Scientist: What surface does this nanobody cover on its target, a Kazal-like domain-containing protein from Allacma fusca? I number both chains sequentially, without antibody numbering.

Target: MLSVKILIFYHFMISRLIISLWAQVDESTLFSCKKGFECWENATRVPEPVCSSDNVTFPNPAAMKCERICDPEIQKDYNGACTA

Starting binder: EVQLVESGGGLVQAGGSLRLSCAASGFAVDTYGMYWYRQAPGKEREWVAAIRRSGRLQYADSVKGRFTISRDNSKNTVYLQMNSLKPEDTAVYYCNVLMNVGGLLPQRYWGQGTQVTVSS

Predicted structure:
Amino acid sequence: MLSVKILIFYHFMISRLIISLWAQVDESTLFSCKKGFECWENATRVPEPVCSSDNVTFPNPAAMKCERICDPEIQKDYNGACTA
Amino acid sequence: EVQLVESGGGLVQAGGSLRLSCAASGFAVDTYGMYWYRQAPGKEREWVAAIRRSGRLQYADSVKGRFTISRDNSKNTVYLQMNSLKPEDTAVYYCNVLMNVGGLLPQRYWGQGTQVTVSS
């Protein structure tokens, strides 16, 4: 009985923490400038990870294209998430 | 935890020099691009300089020939050497990095900034 209440409380607390962290994510911080974020607001959300020349994983090529508005020197290094 | 701490700002006469430091913790400065920005009162934050992961250097036109960005990997620190300072260089100077922490969405981390004031 006590271990079940502890497990339920633990799962409830983890779920609340995950929701709170997710709700606090501000995508505007992804971009070097406001125009890059405005570009992202109108861009596709289809996941297609790409690794940039500065070892940054972008969620898709559209996100990297939007960041290029702010930092034109960013280039794709390869498809897929950055590897260590 | 990712942190950036700028230092080295101050009051200087026009034509003078200052060297800013950006001490990083929680990541290695040579694994990402590192950037300097500045913001004057009432103006938008503007890019000043970058050092790419590759070591390639880039500067805004307004500072080319006067400012030099560099890094010292042994101290995990990025520098901005500012020479021939002008009153229009007066601003709070920030370093930043864009990097992935804990997910596929990158996050931009900013330091607290250091004030540079150039008197005429």
């Amino acid at each position: 009985m006590l271990s079940v209440k502890i497990l339920i409380f633990y799962h409830f607390m983890i779920s609340r923490l995950i929701i709170s962290l997710w709700a606090q994510v501000d995508e505007s911080t992804l971009f070097s400038c406001k125009k890059g974020f405005e570009c992202w607001e109108n861009a596709t959300r289809v996941p297609e990870p790409v690794c940039s020349s500065d070892n940054v994983t972008f969620p898709n090529p559209a996100a990297m294209k939007c960041e290029r508005i702010c930092d034109p020197e960013i280039q794709k290094d390869y498809n897929g998430a950055c590897t260590a | 935890e990712v942190q950036l701490v700028e230092s080295g700002g101050g009051l200087v006469q026009a034509g003078g020099s200052l060297r800013l430091s950006c001490a990083a913790s929680g990541f290695a400065v040579d694994t990402y691009g590192m950037y300097w920005y500045r913001q004057a009162p009432g103006k938008e934050r503007e890019w000043v300089a970058a050092i790419r992961r590759s070591g390639r250097l880039q500067y805004a036109d307004s500072v080319k020939g006067r400012f030099t960005i560099s890094r010292d990997n042994s101290k995990n620190t990025v520098y901005l050497q500012m020479n021939s300072l002008k009153p229009e260089d007066t601003a709070v100077y920030y370093c930043n990095v864009l990097m992935n922490v804990g997910g596929l969405l990158p996050q931009r981390y900013w330091g607290q900034g250091t004030q540079v004031t150039v008197s005429s």

Colleague: It covers the target's strand from N55 to F58, neighboring loops carrying L30, S32, D54, D71 and E73, and the helical E67. All structures and binding outcomes here are computational estimates, and none has been measured.

Scientist: Take Y35R in CDR1 with L105V in CDR3. Y35 hydrogen-bonds to the target's D54 and D71, while L105 rests on its L30 and P59. Does the pair damage predicted binding?

Colleague: It doesn't; predicted binding improves, and this becomes the parent sequence. The pose shifts, R35 forms salt bridges with both aspartates, and V105 only grazes the target. A positive charge plausibly suits that acidic patch, though two mutations change at once.

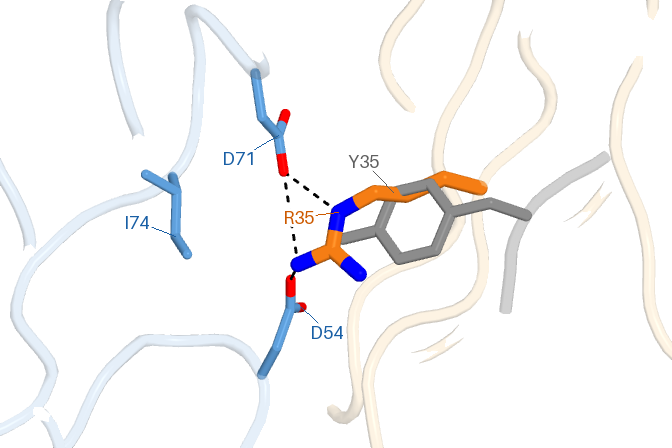
Y35R near the target's D54, D71 and I74, with the old side chain gray, the new one orange and target residues blue. Dashes in these pictures mark polar contacts in a single prediction; a bond that most other predictions lack is treated as absent in the text.

Scientist: Q58 in CDR2 lies against the target's E73, and N96 in CDR3 brushes its S32. Is modelled binding lower or higher after Q58D and N96Q?

Colleague: Higher, so both join the parent sequence. The longer Q96 reaches S32 with a hydrogen bond, and the binder's R35 adds a salt bridge to the target's E67. D58 puts like charge beside E73, so its own contacts don't explain the gain.

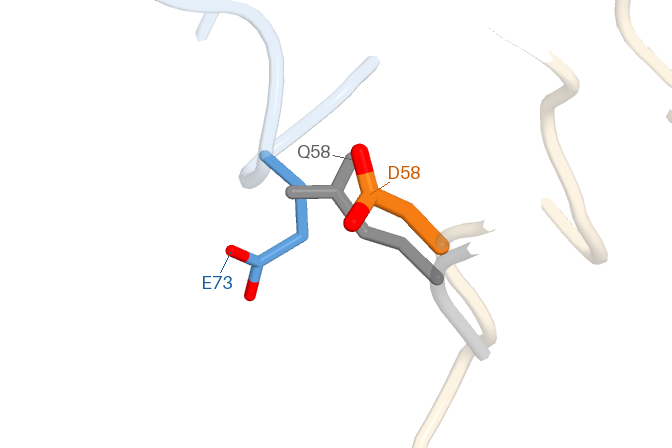
Q58D beside the target's E73.

Scientist: R35 now pairs with the target's D54, E67 and D71, and L104 in CDR3 touches its P49 and P59. How does R35T with L104V fare?

Colleague: Worse than the parent sequence, by prediction. T35 scarcely reaches D71, and V104 meets the target's L21 instead. Losing three salt bridges is the likeliest cost.

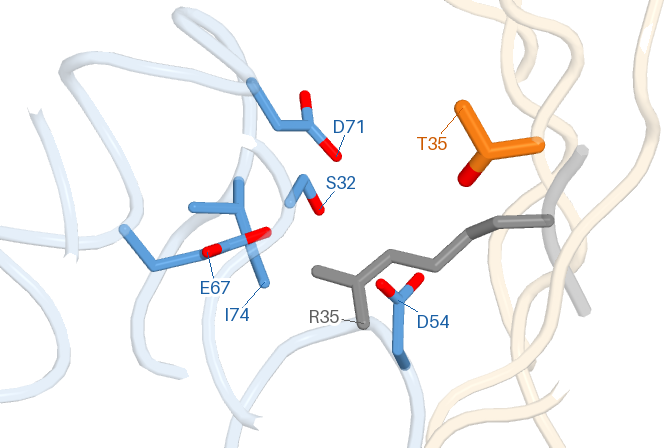
R35T with the target's D54, E67 and D71.

Scientist: R52 in CDR2 also bridges to the target's D54 and D71, and leans on its S53 and I74. Judge R52T with L104E, replacing the leucine on the prolines: does computed binding drop?

Colleague: Yes, sharply. T52 barely reaches D54, and E104 finds no stable partner. Removing a positive charge and adding a negative one probably both disagree with this acidic surface.

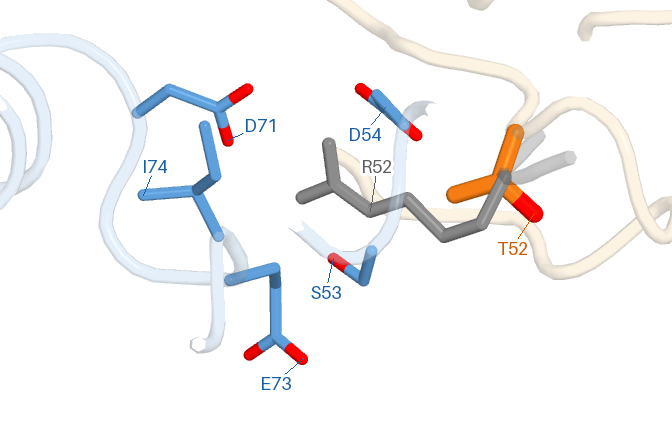
R52T with the target's S53, D54, D71 and I74.

Scientist: G33 in CDR1 makes a backbone hydrogen bond with the target's D54, and R56 in CDR2 bonds to its Q75 and E73 backbone. Is G33L with R56L beneficial, detrimental or neutral?

Colleague: Strongly detrimental in the predictions. L33 presses on D54 without the backbone bond, L56 hardly touches E73, and the binder's R35 loses its bridge to D54. A side chain at 33 may crowd that aspartate.

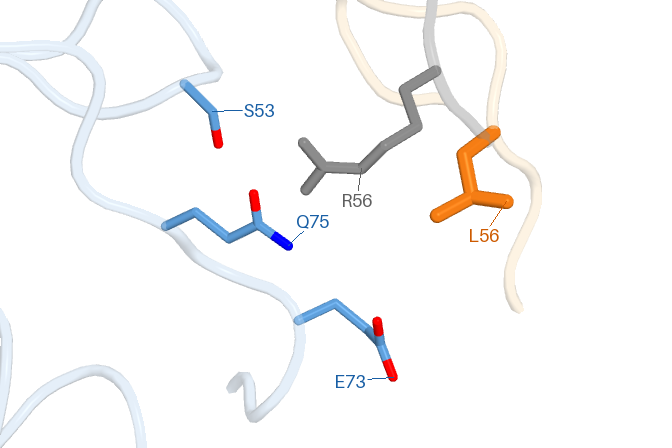
R56L near the target's E73 and Q75.

Scientist: R53 in CDR2 shares a backbone bond with the target's S53 and lies on its N55. True or false: R53V with G33S, again replacing the glycine bonded to D54, strengthens predicted binding.

Colleague: False; it is predicted to weaken. S33 hydrogen-bonds to D54 and V53 rests against it, but both original backbone bonds disappear. Close backbone pairing may matter more than the substitute contacts.

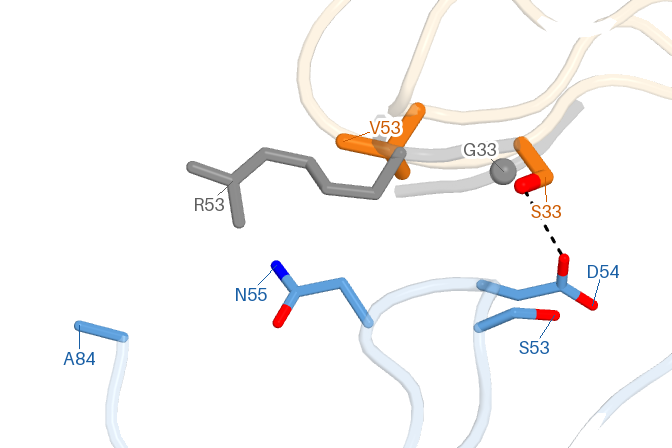
R53V and G33S with the target's S53, D54 and N55.

Scientist: Does R35Y alone, restoring tyrosine where arginine meets the target's three acids, damage modelled binding?

Colleague: It does; modelled binding suffers badly, and we keep arginine. Y35 hydrogen-bonds to D54 and D71 but misses E67, and the backbone bond from the binder's G33 is lost. This mutant isolates position 35 and suggests that neutral hydrogen bonds cannot replace the charge pairing.

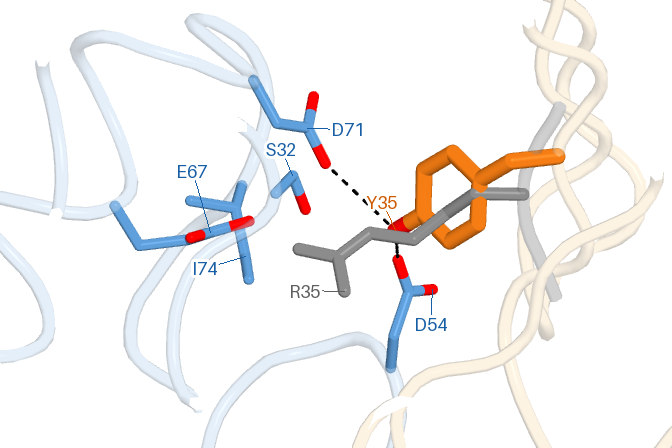
R35Y with the target's D54, E67 and D71.

Scientist: R52 bridges the two target aspartates, while L98 in CDR3 sits on the target's V56. Is expected binding lower or higher after R52H and L98F?

Colleague: Much lower. F98 adds contacts with the target's W22, L30 and F58, but H52 trades both salt bridges for a hydrogen bond to D54. Histidine, shorter and mostly uncharged, is probably a poor substitute.

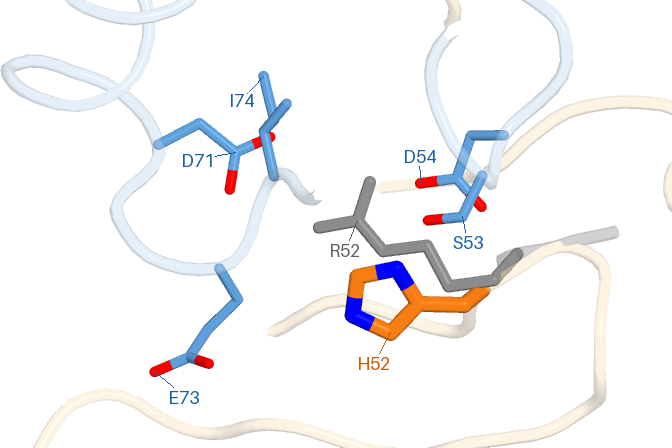
R52H with the target's D54, D71 and E73.

Scientist: With L98 on the target's V56 and L104 on its two prolines, how does L98Y plus L104F fare?

Colleague: It is predicted to fare worse. Y98 touches the target's V56 and F58 and bonds to its L30 backbone, while F104 moves to its I14, L17 and I18. The binder's P106 leaves V56 and F58, so the larger rings may disturb how CDR3 sits.

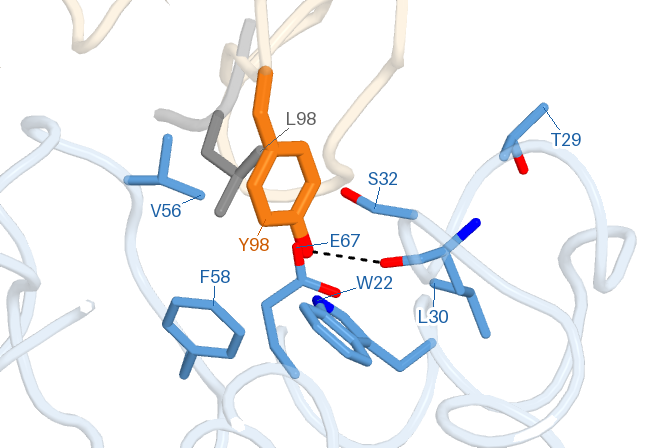
L98Y with the target's L30, V56 and F58.

Scientist: Judge R56S with L98M, where the arginine holds the target's E73 backbone and Q75, and the leucine its V56. Does predicted binding drop?

Colleague: Yes, it drops. S56 has no lasting contact, and M98 shifts to the target's F58 and E67. The binder's T31 and G33 also lose their backbone bonds. Serine is probably too short here, but either mutation could be responsible.

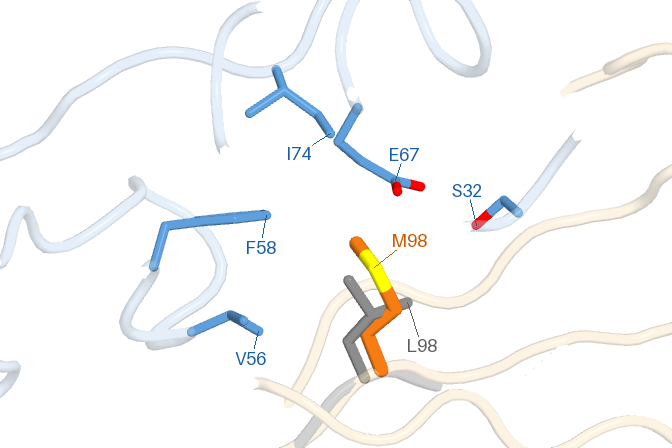
L98M with the target's V56, F58 and E67.

Scientist: R35 and R52 share the target's D54 and D71. Choose a label for R35Q with R52S: beneficial, detrimental or neutral.

Colleague: Severely detrimental, as computed. No reliable pose emerges, so I can't describe new contacts. Stripping both charges plausibly removes the main anchor.

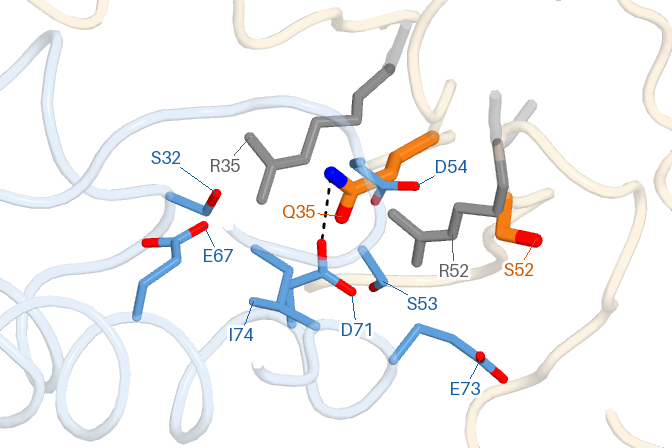
R35Q and R52S with the target's D54, E67 and D71.

Scientist: Y32 in CDR1 covers the target's V56, and L104 its P49 and P59. True or false: Y32A with L104F strengthens modelled binding.

Colleague: False; modelled binding gets weaker. A32 only skims the target's D54, while F104 lies against its P49, T57 and A81. Alanine probably leaves a gap over the strand, though the phenylalanine may contribute.

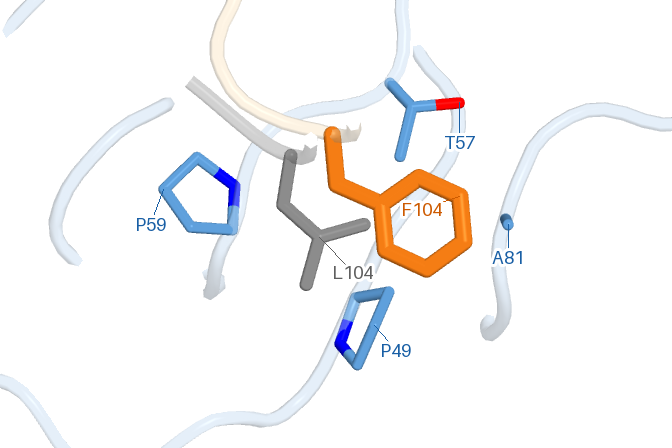
L104F with the target's P49, T57, P59 and A81.

Scientist: Do L98R and L104Y, replacing the leucines on the target's V56 and prolines, harm predicted binding?

Colleague: They do, greatly. R98 bridges to the target's D54, E67 and D71, and Y104 keeps both prolines while adding T57 and A81. But the binder's R35 loses E67, and its framework W47 leaves D71 and E73. Another arginine may simply compete for acids that already have partners.

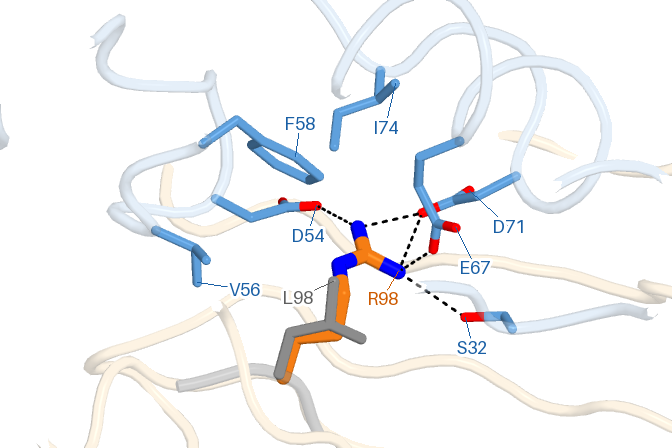
L98R with the target's D54, V56, E67 and D71.

Scientist: In CDR3, N100 bonds to the target's T57 backbone, and P106 sits on its V56 and F58. Is computed binding lower or higher after N100D and P106L?

Colleague: Far lower. D100 keeps that bond and adds another to T57, while L106 touches the target's L30 and F58. The binder's L98 loses V56. These contacts hardly explain so large a fall; losing proline's rigidity or adding negative charge might.

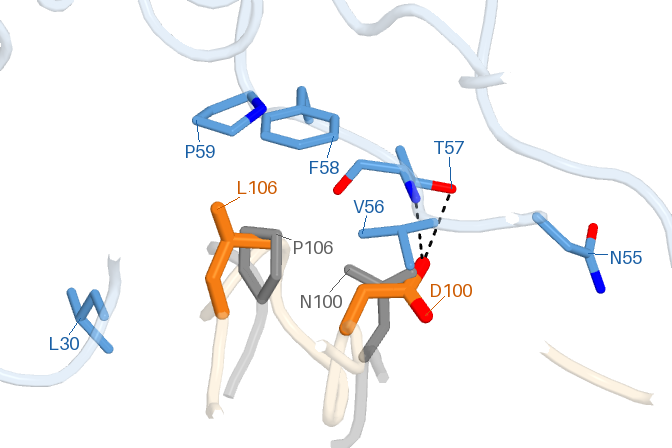
P106L and N100D with the target's L30, V56, T57 and F58.

Scientist: R35 holds the target's three acids, and Q96 bonds to its S32. How does the double reversion, R35Y with Q96N, fare?

Colleague: Much worse, the predictions say. Y35 bonds only to D54, and N96 loses steady contact. R35Y is already very costly alone, so this says little about position 96.

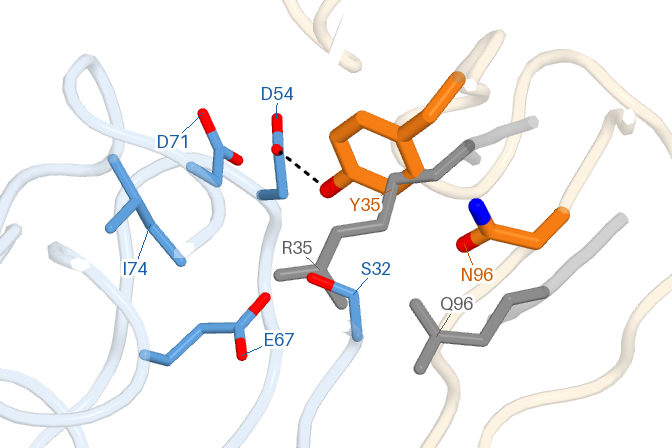
R35Y and Q96N with the target's S32, D54, E67 and D71.

Scientist: R108 in CDR3 lies along the target's T29, L30 and F31, bonds to the L30 backbone and bridges to E67. Judge R108A: does expected binding drop?

Colleague: No, it climbs, and this mutant becomes the parent sequence. A108 makes a backbone hydrogen bond with T29, and the binder's V105 gains the target's F31 and W40. A smaller side chain may let CDR3 settle closer, while the binder's R35 still serves E67.

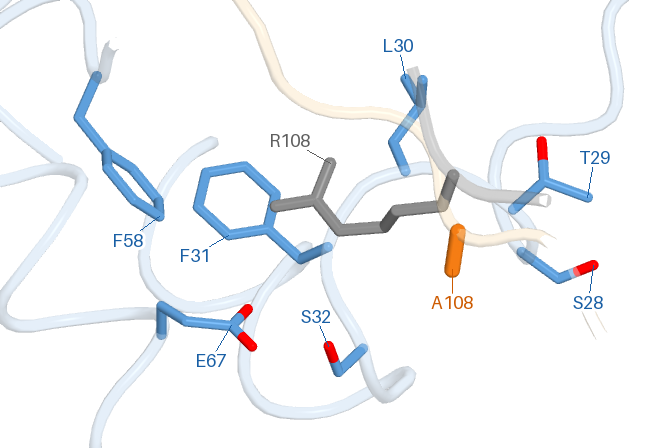
R108A with the target's T29, L30, F31 and E67.

Scientist: Y32 now covers the target's N55 and V56, and L104 its P59. Is Y32D with L104P beneficial, detrimental or neutral?

Colleague: Highly detrimental by prediction, with no dependable pose. Aspartate would replace an aromatic ring with negative charge near an acidic patch, and proline could bend CDR3, but both explanations are guesses.

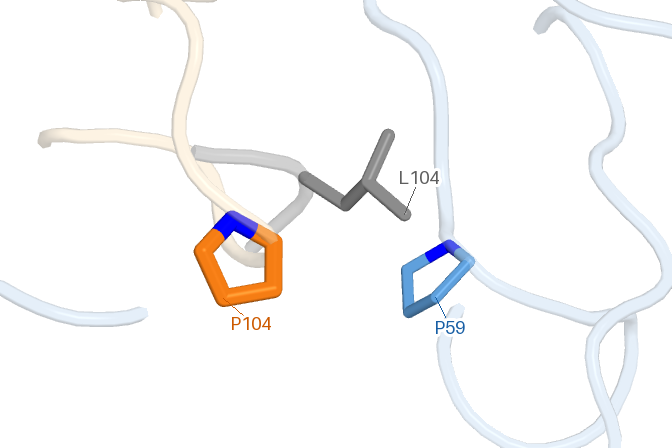
L104P, laid onto the parent sequence's pose, beside the target's P59.

Scientist: R35 pairs with the target's three acids, while D58 sits beside its like-charged E73. True or false: R35I with D58R strengthens predicted binding.

Colleague: False; predicted binding is far weaker, and again no pose is trustworthy. Isoleucine cannot pair with the acids, which probably outweighs anything R58 might offer E73.

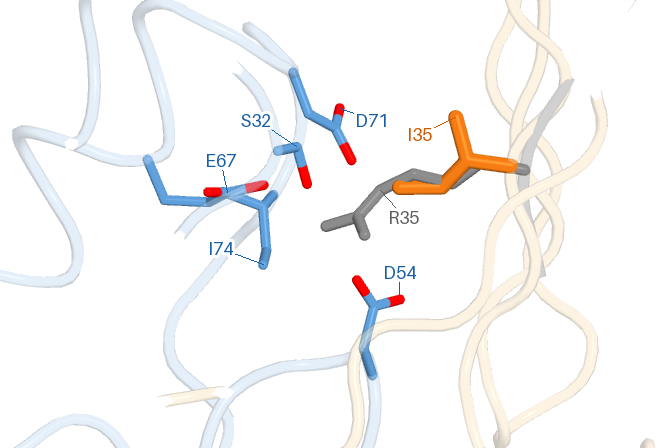
R35I, laid onto the parent sequence's pose, with the target's D54, E67 and D71.

Scientist: Which design comes out best overall?

Colleague: The one carrying Y35R, Q58D, N96Q, L105V and R108A. It is predicted to bind far better than the start, with a confidently modelled interface.

Final binder: EVQLVESGGGLVQAGGSLRLSCAASGFAVDTYGMRWYRQAPGKEREWVAAIRRSGRLDYADSVKGRFTISRDNSKNTVYLQMNSLKPEDTAVYYCQVLMNVGGLVPQAYWGQGTQVTVSS

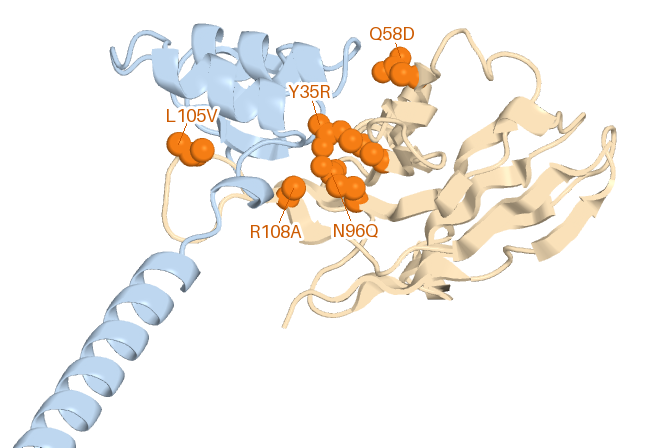
The whole final complex, with the target pale blue, the binder pale orange and side chains that differ from the start as orange spheres.

Scientist: So what does this target want from a binder?

Colleague: Above all, the predictions favor arginines at binder positions 35 and 52, facing the acidic cluster of D54, E67 and D71. The evidence is firmest for R35, since R52 only changes alongside other mutations.

Around that anchor, they favor the binder's G33 and R53 for backbone pairing, and R56 and Q96 for long polar reach. Along the target's strand, they favor aromatic Y32 and hydrogen-bonding N100. The binder's L98, L104, V105 and P106 supply modest-sized nonpolar side chains for the target's L30, F31, W40, V56, F58 and P59. These preferences rest on paired mutations, whereas the gain from a small residue at 108 stands alone.

The predictions argue against neutralizing either anchor arginine, crowding position 33, enlarging 98 or adding a rival arginine there, and introducing acids at 32, 100 or 104, although D58 is tolerated. Extra contacts are no guarantee: the favored designs preserve the charge pairing and the close backbone fit together.